# Replacements in an antibody Fv against a DUF6455 protein

The target is a DUF6455 domain-containing protein from Roseobacteraceae, possibly a single domain of the full protein. The site is mostly helical, with a short connecting loop, and mixes hydrophobic and charged side chains.

Target sequence: MKLFKKIDEHSNLMGTMSDKVGVDWSEVLAEHPDMAQKYRTAVMTCTHCKDVGECKGWLAENTEAPEAPDYCLNKDLLGKLAKG

Starting Fv: VH: QVQLVESGGGVVRPGRSLRLSCAASGFPSFMLEANWVRQAPGKGLEWVAYIFEDGKLKYYRDSVKGRFTISRDDSKNTLYLQMNSLRTEDTAVYYCARLDFFDDEYTGELAYTFVWGLGTTVTVSS VL: DIVMTQSPLSLSVTPGEPASISCRSSQSLLSDPGINNLDWYLQKPGHSPQLLIYLGSNRFSGVPDRFSGSGSGTEYTLKISRVEAEDVGVYYCMQSLDKRLTFGQGTKLEIK

Backbone model:
């Protein structure tokens, strides 16, 4: 898979996971100017995920959730952002 | 191979408008973070505007707020800068800069940087 | 806004001599997991800026190994071990920590 296709896929997955757990990146970035770097890192982290199929299935089944699944590499980050 | 090409610059009188475009080739049809940066003749680089991936979150340097609007058209993979009420102080080469990820060939790790276009010249003179 | 301050603003170097350019930020550019959000660019006369060093110390592909970046947090240095004629131009540091990019004032390098 070409790198930019992988980035496109994982930015969408990371964005959708964020929405499901109540993280709106536009709001985060509006309130916390230094979070742009964290957004970029979160996308990169998501590209290392080994559970893309399970992630897609989970996202399709869940309208919202209190936290990301245990396999999500961004779970801790999203948990912190959802509380703040 | 990623290339950004700006267009829409020109010579105009103060108070007029111009619309700059930044077309991408070699990028996928999506856009992450993107910026306009300008450089007045003989001066340094100056950030102008930012747009986030969602196309909604936008920021501008104070001197252009209310006059300039950054926007994007994902179907054309193109970034825009609408410049209204132009002033002589806006005279500059305007560059677009888009976030891009790449595999570092020496470390083998994923990294990011901003890819810059070739620039388009805006001259505002009476 | 994160203010970037370069020093010196002008540098005249004899060919073969080393050169050093510093960049100071008004706040730390260091982020998890240890990333320094500072890039160095060279703008040769008549050209757009070209990336030299990304994320503090990483040399971009095709950049000669006489260029090196160092530093962390609020202080960063670009070094050229032996200046060559092709190194003439203006050097800029740029921070990318937050959504608004900011630049140093530029350091003009000339051959003495």
């Amino acid at each position: 898979m070409k790198l930019f296709k992988k980035i496109d896929e994982h930015s969408n997955l990371m964005g959708t996971m964020s929405d499901k757990v109540g993280v709106d990146w536009s709001e985060v970035l509006a309130e916390h100017p230094d979070m742009a770097q964290k957004y970029r890192t979160a996308v990169m982290t998501c590209t290392h995920c080994k559970d893309v199929g399970e992630c897609k299935g989970w996202l399709a089944e869940n309208t919202e959730a209190p936290e990301a699944p245990d396999y999500c590499l961004n779970k801790d980050l999203l948990g912190k952002l959802a509380k703040g | 191979q990623v290339q950004l090409v700006e267009s829409g610059g020109g010579v105009v009188r103060p108070g007029r408008s111009l619309r700059l475009s930044c077309a991408a080739s070699g990028f996928p049809s999506f856009m992450l973070e993107a910026n306009w940066v300008r450089q007045a003749p003989g001066k340094g680089l100056e950030w102008v505007a930012y747009i986030f991936e969602d196309g909604k979150l936008k920021y501008y340097r104070d001197s252009v707020k209310g006059r300039f609007t950054i926007s994007r058209d994902d179907s054309k993979n193109t970034l825009y800068l609408q410049m209204n009420s132009l002033r002589t102080e806006d005279t500059a080469v305007y560059y677009c800069a888009r976030l891009d990820f790449f595999d570092d060939e020496y470390t083998g790790e994923l990294a990011y940087t901003f890819v810059w276009g070739l620039g388009t010249t805006v001259t505002v003179s009476s | 806004d994160i203010v970037m301050t370069q020093s010196p603003l002008s540098l005249s170097v004899t060919p073969g001599e080393p050169a050093s350019i510093s960049c100071r930020s008004s706040q730390s550019l260091l982020s998890d997991p240890g990333i320094n959000n500072l890039d160095w660019y060279l703008q040769k006369p008549g050209h757009s800026p070209q990336l030299l060093i990304y994320l503090g110390s990483n040399r971009f592909s095709g950049v000669p190994d006489r260029f090196s970046g160092s530093g962390s947090g609020t202080e960063y240095t670009l070094k050229i071990s032996r200046v060559e004629a092709e190194d003439v131009g203006v050097y800029y540091c740029m921070q990318s920590l937050d959504k608004r990019l900011t630049f140093g004032q530029g350091t003009k390098l000339e051959i003495k």

The structures and changes in binding described here are all computed, not measured. Numbering runs sequentially along each chain. Binder residues are labelled heavy or light, and all others belong to the target. Each trial is made on, and compared with, the best design so far, the baseline.

## Trial 1

Incorporating tyrosine in place of heavy Pro28 and isoleucine in place of heavy Tyr50 is predicted to reduce affinity. The proline rests on target Phe4 and the original tyrosine grazes Leu29, whereas neither new residue holds a contact. Heavy Phe52 also loses Trp25 and Tyr39, suggesting that the pair disturbs neighbouring packing.

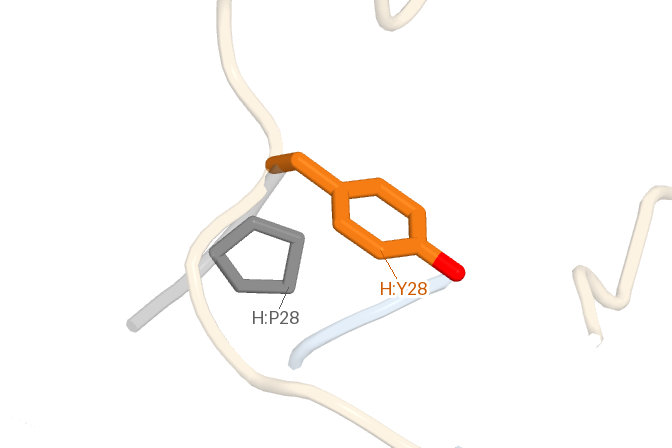
Tyrosine (orange) in place of heavy Pro28 (gray, overlaid on the new pose), with no target residue (blue in other close-ups) near enough to draw. Each close-up shows one of several predicted models, with close polar atoms joined by dashes; the description keeps to bonds found in a majority of the models.

## Trial 2

The predicted effect on binding of asparagine in place of light Ser96 is neutral. Both residues hydrogen-bond to target Arg40 through the backbone, which probably explains the tolerance. Packing against Ile7 and Gln37 loosens elsewhere, and the baseline keeps its serine.

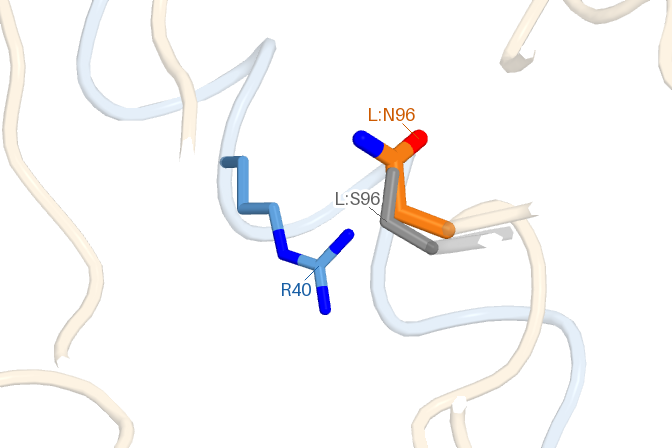
Asparagine in place of light Ser96, beside target Arg40.

## Trial 3

With glutamine in place of heavy Glu53 and aspartate in place of light Pro33, modelled recognition of the target improves over the baseline. The glutamine gives up a hydrogen bond to target Tyr39. The aspartate, where proline had no steady contact, bonds to Gln37 as light Ser31 releases it. That new partnership may help, but the two replacements cannot be separated. Both carry forward.

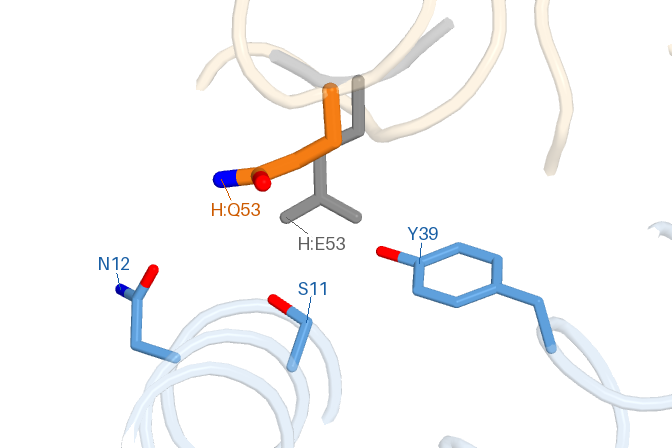
Glutamine in place of heavy Glu53, with target Ser11, Asn12 and Tyr39.

## Trial 4

Incorporating lysine in place of heavy Ser29 and valine in place of heavy Phe52 is expected to lower affinity. Heavy position 29 has no steady contact in either model. The phenylalanine, in CDR-H2, lies against target Trp25, Ser26, Leu29 and Tyr39, a patch that valine hardly reaches. Lost packing is the likelier cause, although heavy Asp54 also ends up near the like-charged Asp24.

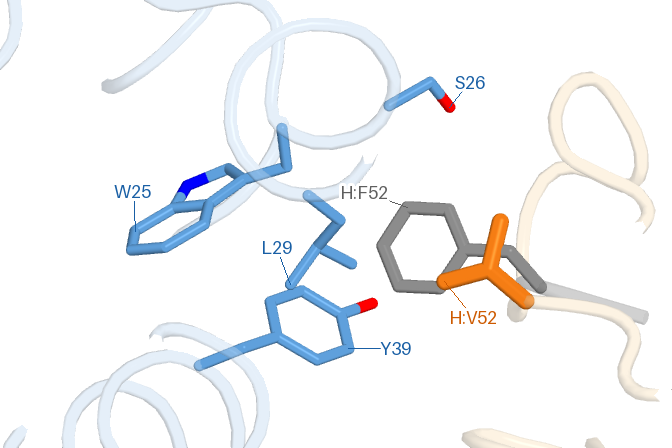
Valine in place of heavy Phe52, with target Trp25, Ser26, Leu29 and Tyr39.

## Trial 5

The computed effect on binding of tryptophan in place of heavy Phe101 is negative. This CDR-H3 position keeps target Ile7, Val43 and Met44 and adds Arg40. Other contacts form too, but heavy Phe114 comes off Arg40 and light Asn37 off Gln37. The larger ring may be accommodated at the expense of other packing.

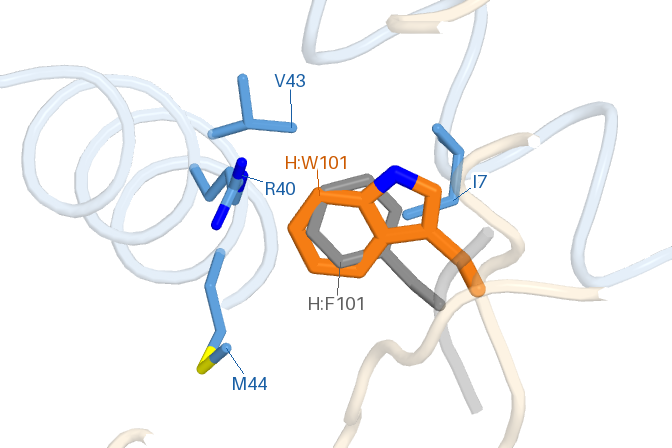
Tryptophan in place of heavy Phe101, among target Ile7, Arg40, Val43 and Met44.

## Trial 6

With tyrosine in place of heavy Ala111, predicted recognition is about equal to that of the baseline. Either side chain only brushes target Met44, so the ring seems to find little to bury. Light Ser31 regains Gln37 without evident benefit, and the alanine stays.

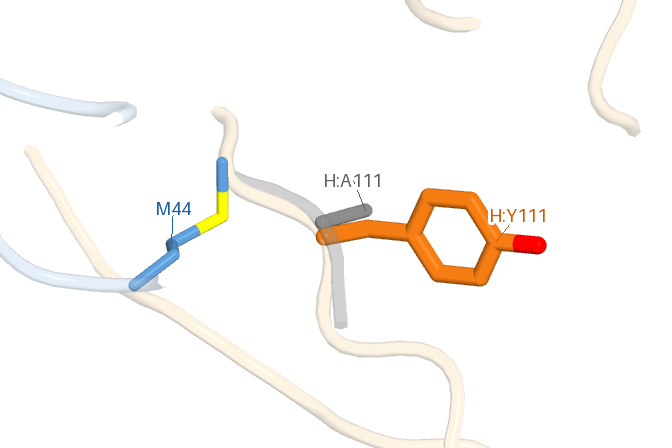
Tyrosine in place of heavy Ala111, near target Met44.

## Trial 7

Incorporating leucine in place of heavy Gly26 and isoleucine in place of light Asp33 is predicted to weaken binding. Isoleucine meets target Thr41 but cannot reproduce the aspartate's hydrogen bond to Gln37, and light-chain packing on Gln37 and Asp34 is lost. This fits a polar preference there, though replacing the glycine, which has no steady target contact, could also strain its loop.

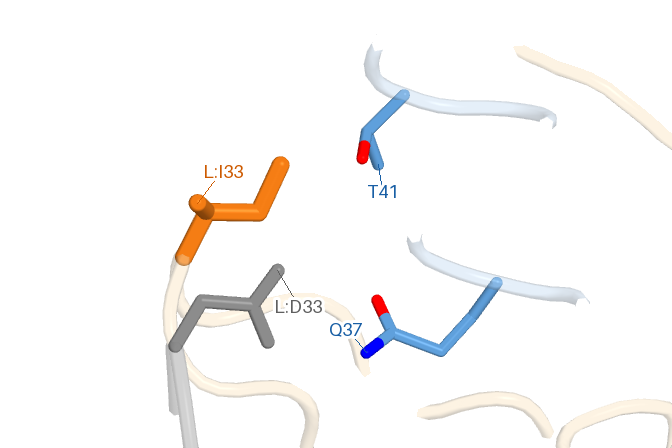
Isoleucine in place of light Asp33, with target Gln37 and Thr41.

## Trial 8

The modelled effect on binding of tryptophan in place of heavy Ala111 and leucine in place of light Asp98 is strongly negative. Tryptophan reaches target Leu3, while leucine loses the aspartate's contact with target Pro33. The Fv shifts, taking heavy Leu99 off Arg40 and heavy Phe101 off Ile7 and Val43. Either replacement could be responsible, since tolerance of tyrosine at heavy 111 need not extend to tryptophan.

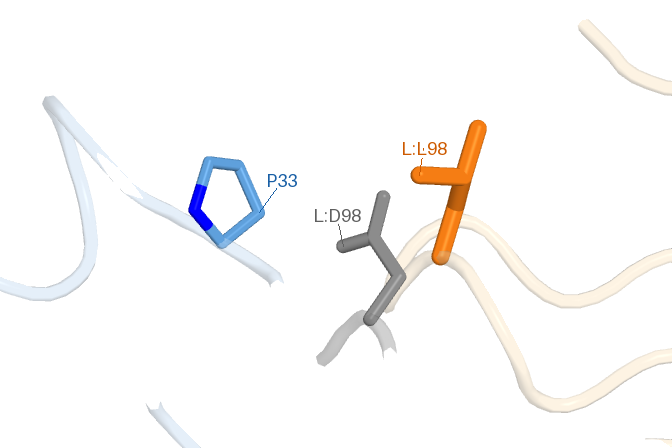
Leucine in place of light Asp98, near target Pro33.

## Trial 9

With tryptophan in place of heavy Glu33 and phenylalanine in place of light Lys99, predicted recognition is far poorer than in the baseline. The tryptophan covers target Leu29, Ala36, Tyr39 and Arg40, and the phenylalanine meets Leu29 and Pro33. However, the glutamate's salt bridge to Arg40 and the lysine's hydrogen bond to the Leu29 backbone disappear. Covering an arginine while removing its countercharge is plausibly the larger cost.

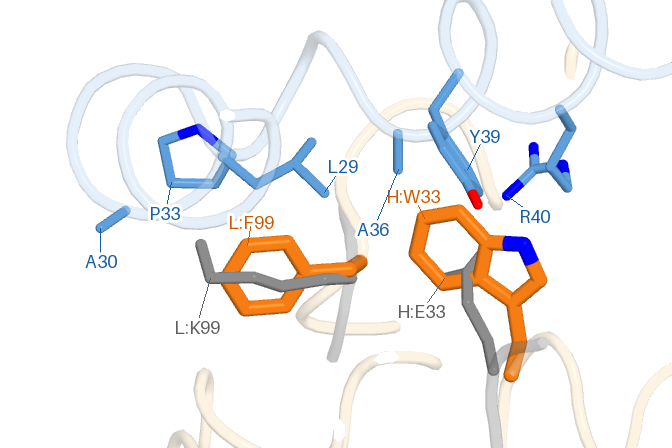
Tryptophan in place of heavy Glu33 and phenylalanine in place of light Lys99, with target Leu29, Pro33, Ala36, Tyr39 and Arg40.

## Trial 10

Incorporating tryptophan in place of heavy Tyr50 and histidine in place of heavy Tyr112 is expected to reduce affinity. Heavy position 50 still only skims target Leu29. Heavy Tyr112 spans Arg40 and Met44, but the smaller, more polar histidine keeps just the arginine. That may contribute, as may CDR-L3's lost packing on target Pro33 and Asp34.

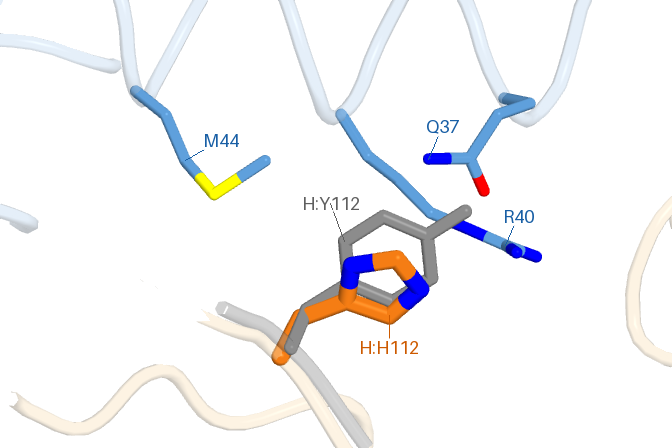
Histidine in place of heavy Tyr112, with target Gln37, Arg40 and Met44.

## Trial 11

The predicted effect on binding of arginine in place of heavy Leu57 and glutamine in place of light Ser31 is sharply negative. The leucine lies across target Ser26, Leu29 and Ala30. Arginine keeps Ala30 and bonds to the Ser26 backbone but leaves Leu29, while glutamine settles against Gln37 and the Fv changes position. A charge probably suits this nonpolar patch poorly, though neither replacement is tested alone.

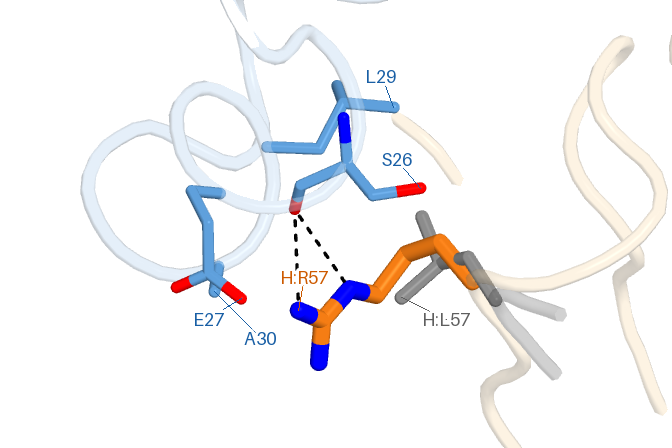
Arginine in place of heavy Leu57, with target Ser26, Glu27, Leu29 and Ala30.

## Trial 12

With lysine in place of heavy Phe30, computed recognition improves over the baseline. The phenylalanine only grazes target Asp8. Lysine packs against it, makes a backbone hydrogen bond to it and also bonds to Asn12. A flexible polar residue appears to suit this polar stretch of helix, even though heavy Pro28 leaves Phe4. The lysine carries forward.

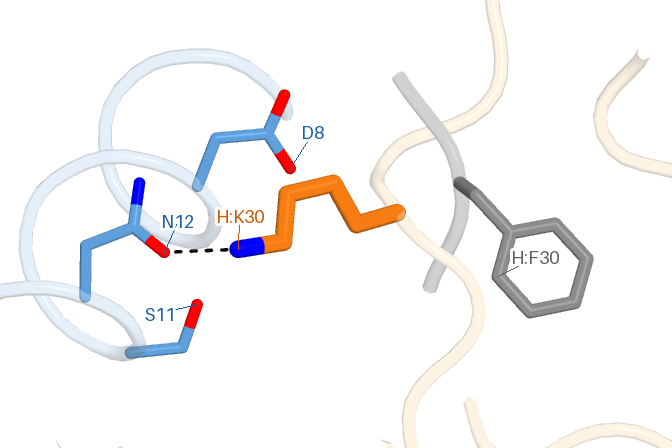
Lysine in place of heavy Phe30, with target Asp8, Ser11 and Asn12.

## Trial 13

Incorporating glycine in place of heavy Phe101 and serine in place of light Asp32 is predicted to reduce affinity greatly. Glycine has no side chain to fill the ring's place against target Ile7, Val43 and Met44. Serine turns a salt bridge with Lys38 into a hydrogen bond. CDR-H1 also loses packing on Phe4, Asp8 and Ser11, so the disturbance appears to spread.

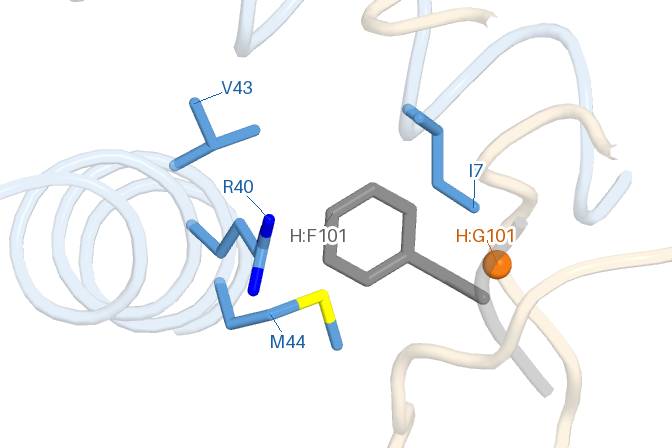
Glycine in place of heavy Phe101, with target Ile7, Arg40, Val43 and Met44.

## Trial 14

The modelled effect on binding of tryptophan in place of heavy Phe114 is neutral. Both rings lie against target Arg40, and the other contacts are unchanged. Either aromatic face seems adequate, and the baseline keeps phenylalanine.

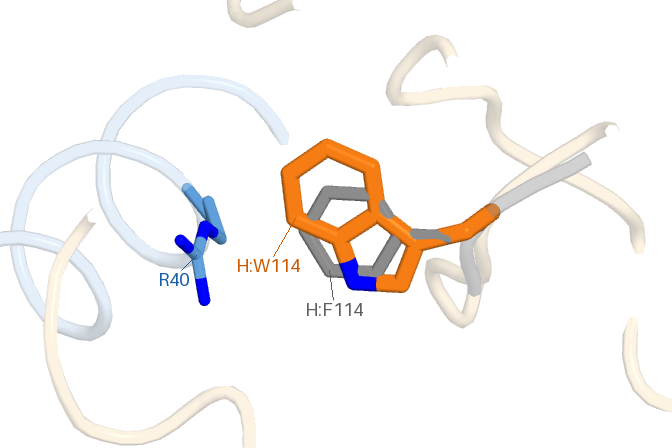
Tryptophan in place of heavy Phe114, beside target Arg40.

## Trial 15

With leucine in place of heavy Ser29 and glutamate in place of light Ser96, predicted recognition roughly matches the baseline. Leucine touches target Phe4 and Ile7, as the serine by now does. Glutamate exchanges a backbone hydrogen bond for a salt bridge to Arg40, perhaps adding little because heavy Glu33 already supplies a countercharge. Neither replacement is kept.

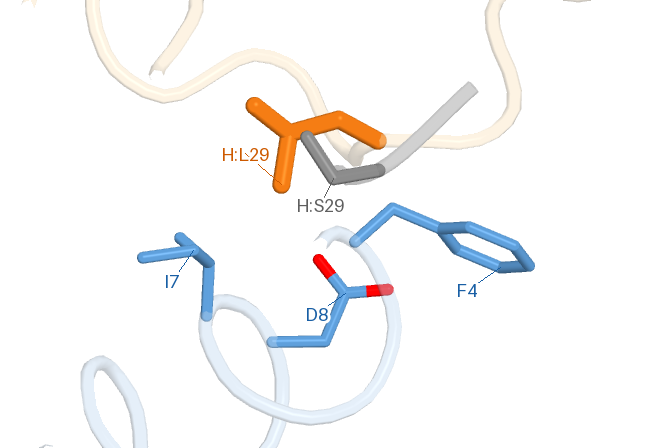
Leucine in place of heavy Ser29, with target Phe4, Ile7 and Asp8.

## Trial 16

Incorporating serine in place of light Asp32 on its own is expected to leave affinity about the same. A hydrogen bond to target Lys38 apparently serves as well as the salt bridge, and the baseline stands. This points to the removal of heavy Phe101 as the main cost in trial 13.

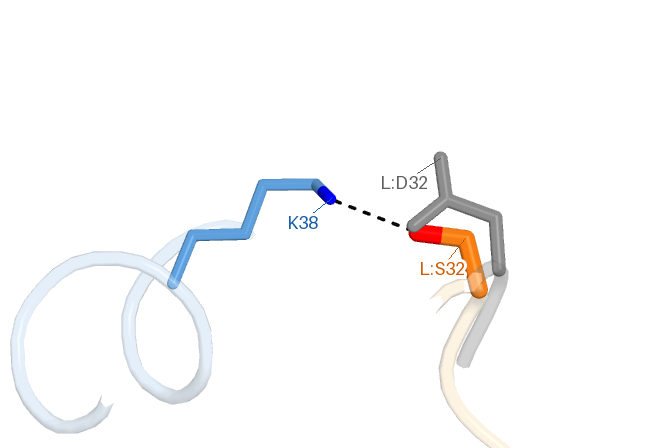
Serine in place of light Asp32, beside target Lys38.

## Trial 17

The computed effect on binding of serine in place of heavy Phe114 is strongly negative. Serine loses contact with target Arg40, the Fv moves, and heavy Lys30 lets go of Asp8 and Asn12. New salt bridges, heavy Lys56 to Asp24 and heavy Asp100 to Arg40, do not compensate. Since tryptophan is tolerated here, a large ring probably helps hold the binder in position.

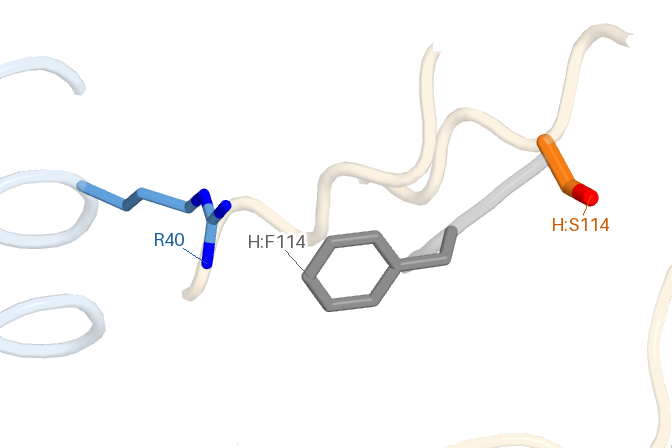
Serine in place of heavy Phe114, with target Arg40.

## Trial 18

With tyrosine in place of heavy Asp103 and alanine in place of light Lys99, predicted recognition improves over the baseline. Tyrosine packs against target Leu3, which aspartate scarcely reaches. Alanine drops the lysine's bond to Leu29 but makes a backbone-to-backbone hydrogen bond with target Pro33. Heavy Tyr59, perhaps using the vacated room, now bonds to the Leu29 and Ala30 backbones and rests on that proline. Either replacement may drive the gain, and both are kept.

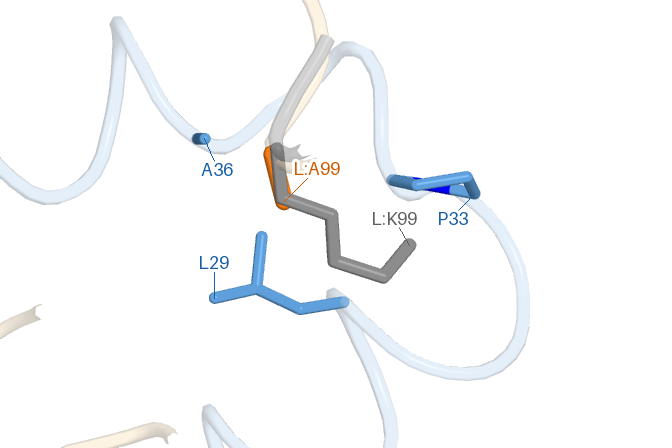
Alanine in place of light Lys99, with target Leu29, Pro33 and Ala36.

## The best design

The best variant carries heavy Lys30, heavy Gln53, heavy Tyr103, light Asp33 and light Ala99. It is predicted to bind far better than the start, and its interface is modelled with confidence.

Final Fv: VH: QVQLVESGGGVVRPGRSLRLSCAASGFPSKMLEANWVRQAPGKGLEWVAYIFQDGKLKYYRDSVKGRFTISRDDSKNTLYLQMNSLRTEDTAVYYCARLDFFYDEYTGELAYTFVWGLGTTVTVSS VL: DIVMTQSPLSLSVTPGEPASISCRSSQSLLSDDGINNLDWYLQKPGHSPQLLIYLGSNRFSGVPDRFSGSGSGTEYTLKISRVEAEDVGVYYCMQSLDARLTFGQGTKLEIK

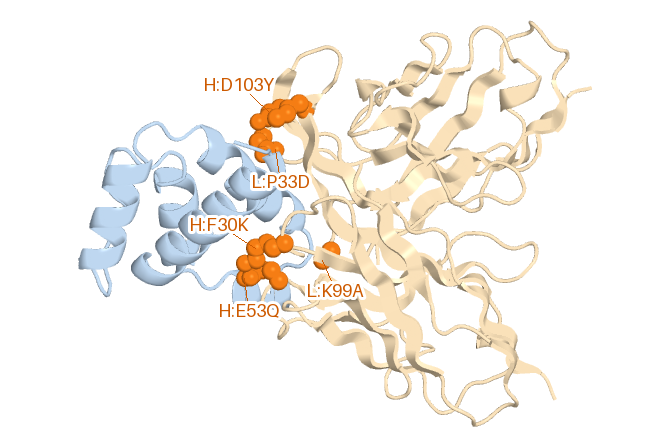
The final complex, with the target pale blue, the binder pale orange and side chains that differ from the start as orange spheres.

## What this target wants

The predictions favor surrounding target Arg40 with a countercharge from heavy Glu33 and packing from heavy Leu99, heavy Tyr112 and heavy Phe114. The evidence is clearest at heavy 114, where either large ring serves and serine does not.

They also favor well-fitted hydrophobic cover: heavy Phe101 on Ile7 and Met44, and heavy Phe52 and heavy Leu57 around Leu29. The polar Asp8 and Asn12 prefer lysine to phenylalanine at heavy 30. Support for aspartate at light 33, glutamine at heavy 53, tyrosine at heavy 103 and alanine at light 99 comes only from paired replacements.

The models argue against stripping the CDR-H3 rings or enlarging heavy Phe101 to tryptophan and, less directly, against shrinking heavy Phe52, placing a charge at heavy 57 or removing the acid at heavy 33. Light positions 32 and 96 tolerate the polar alternatives tried, and an extra salt bridge is no guarantee of better predicted binding.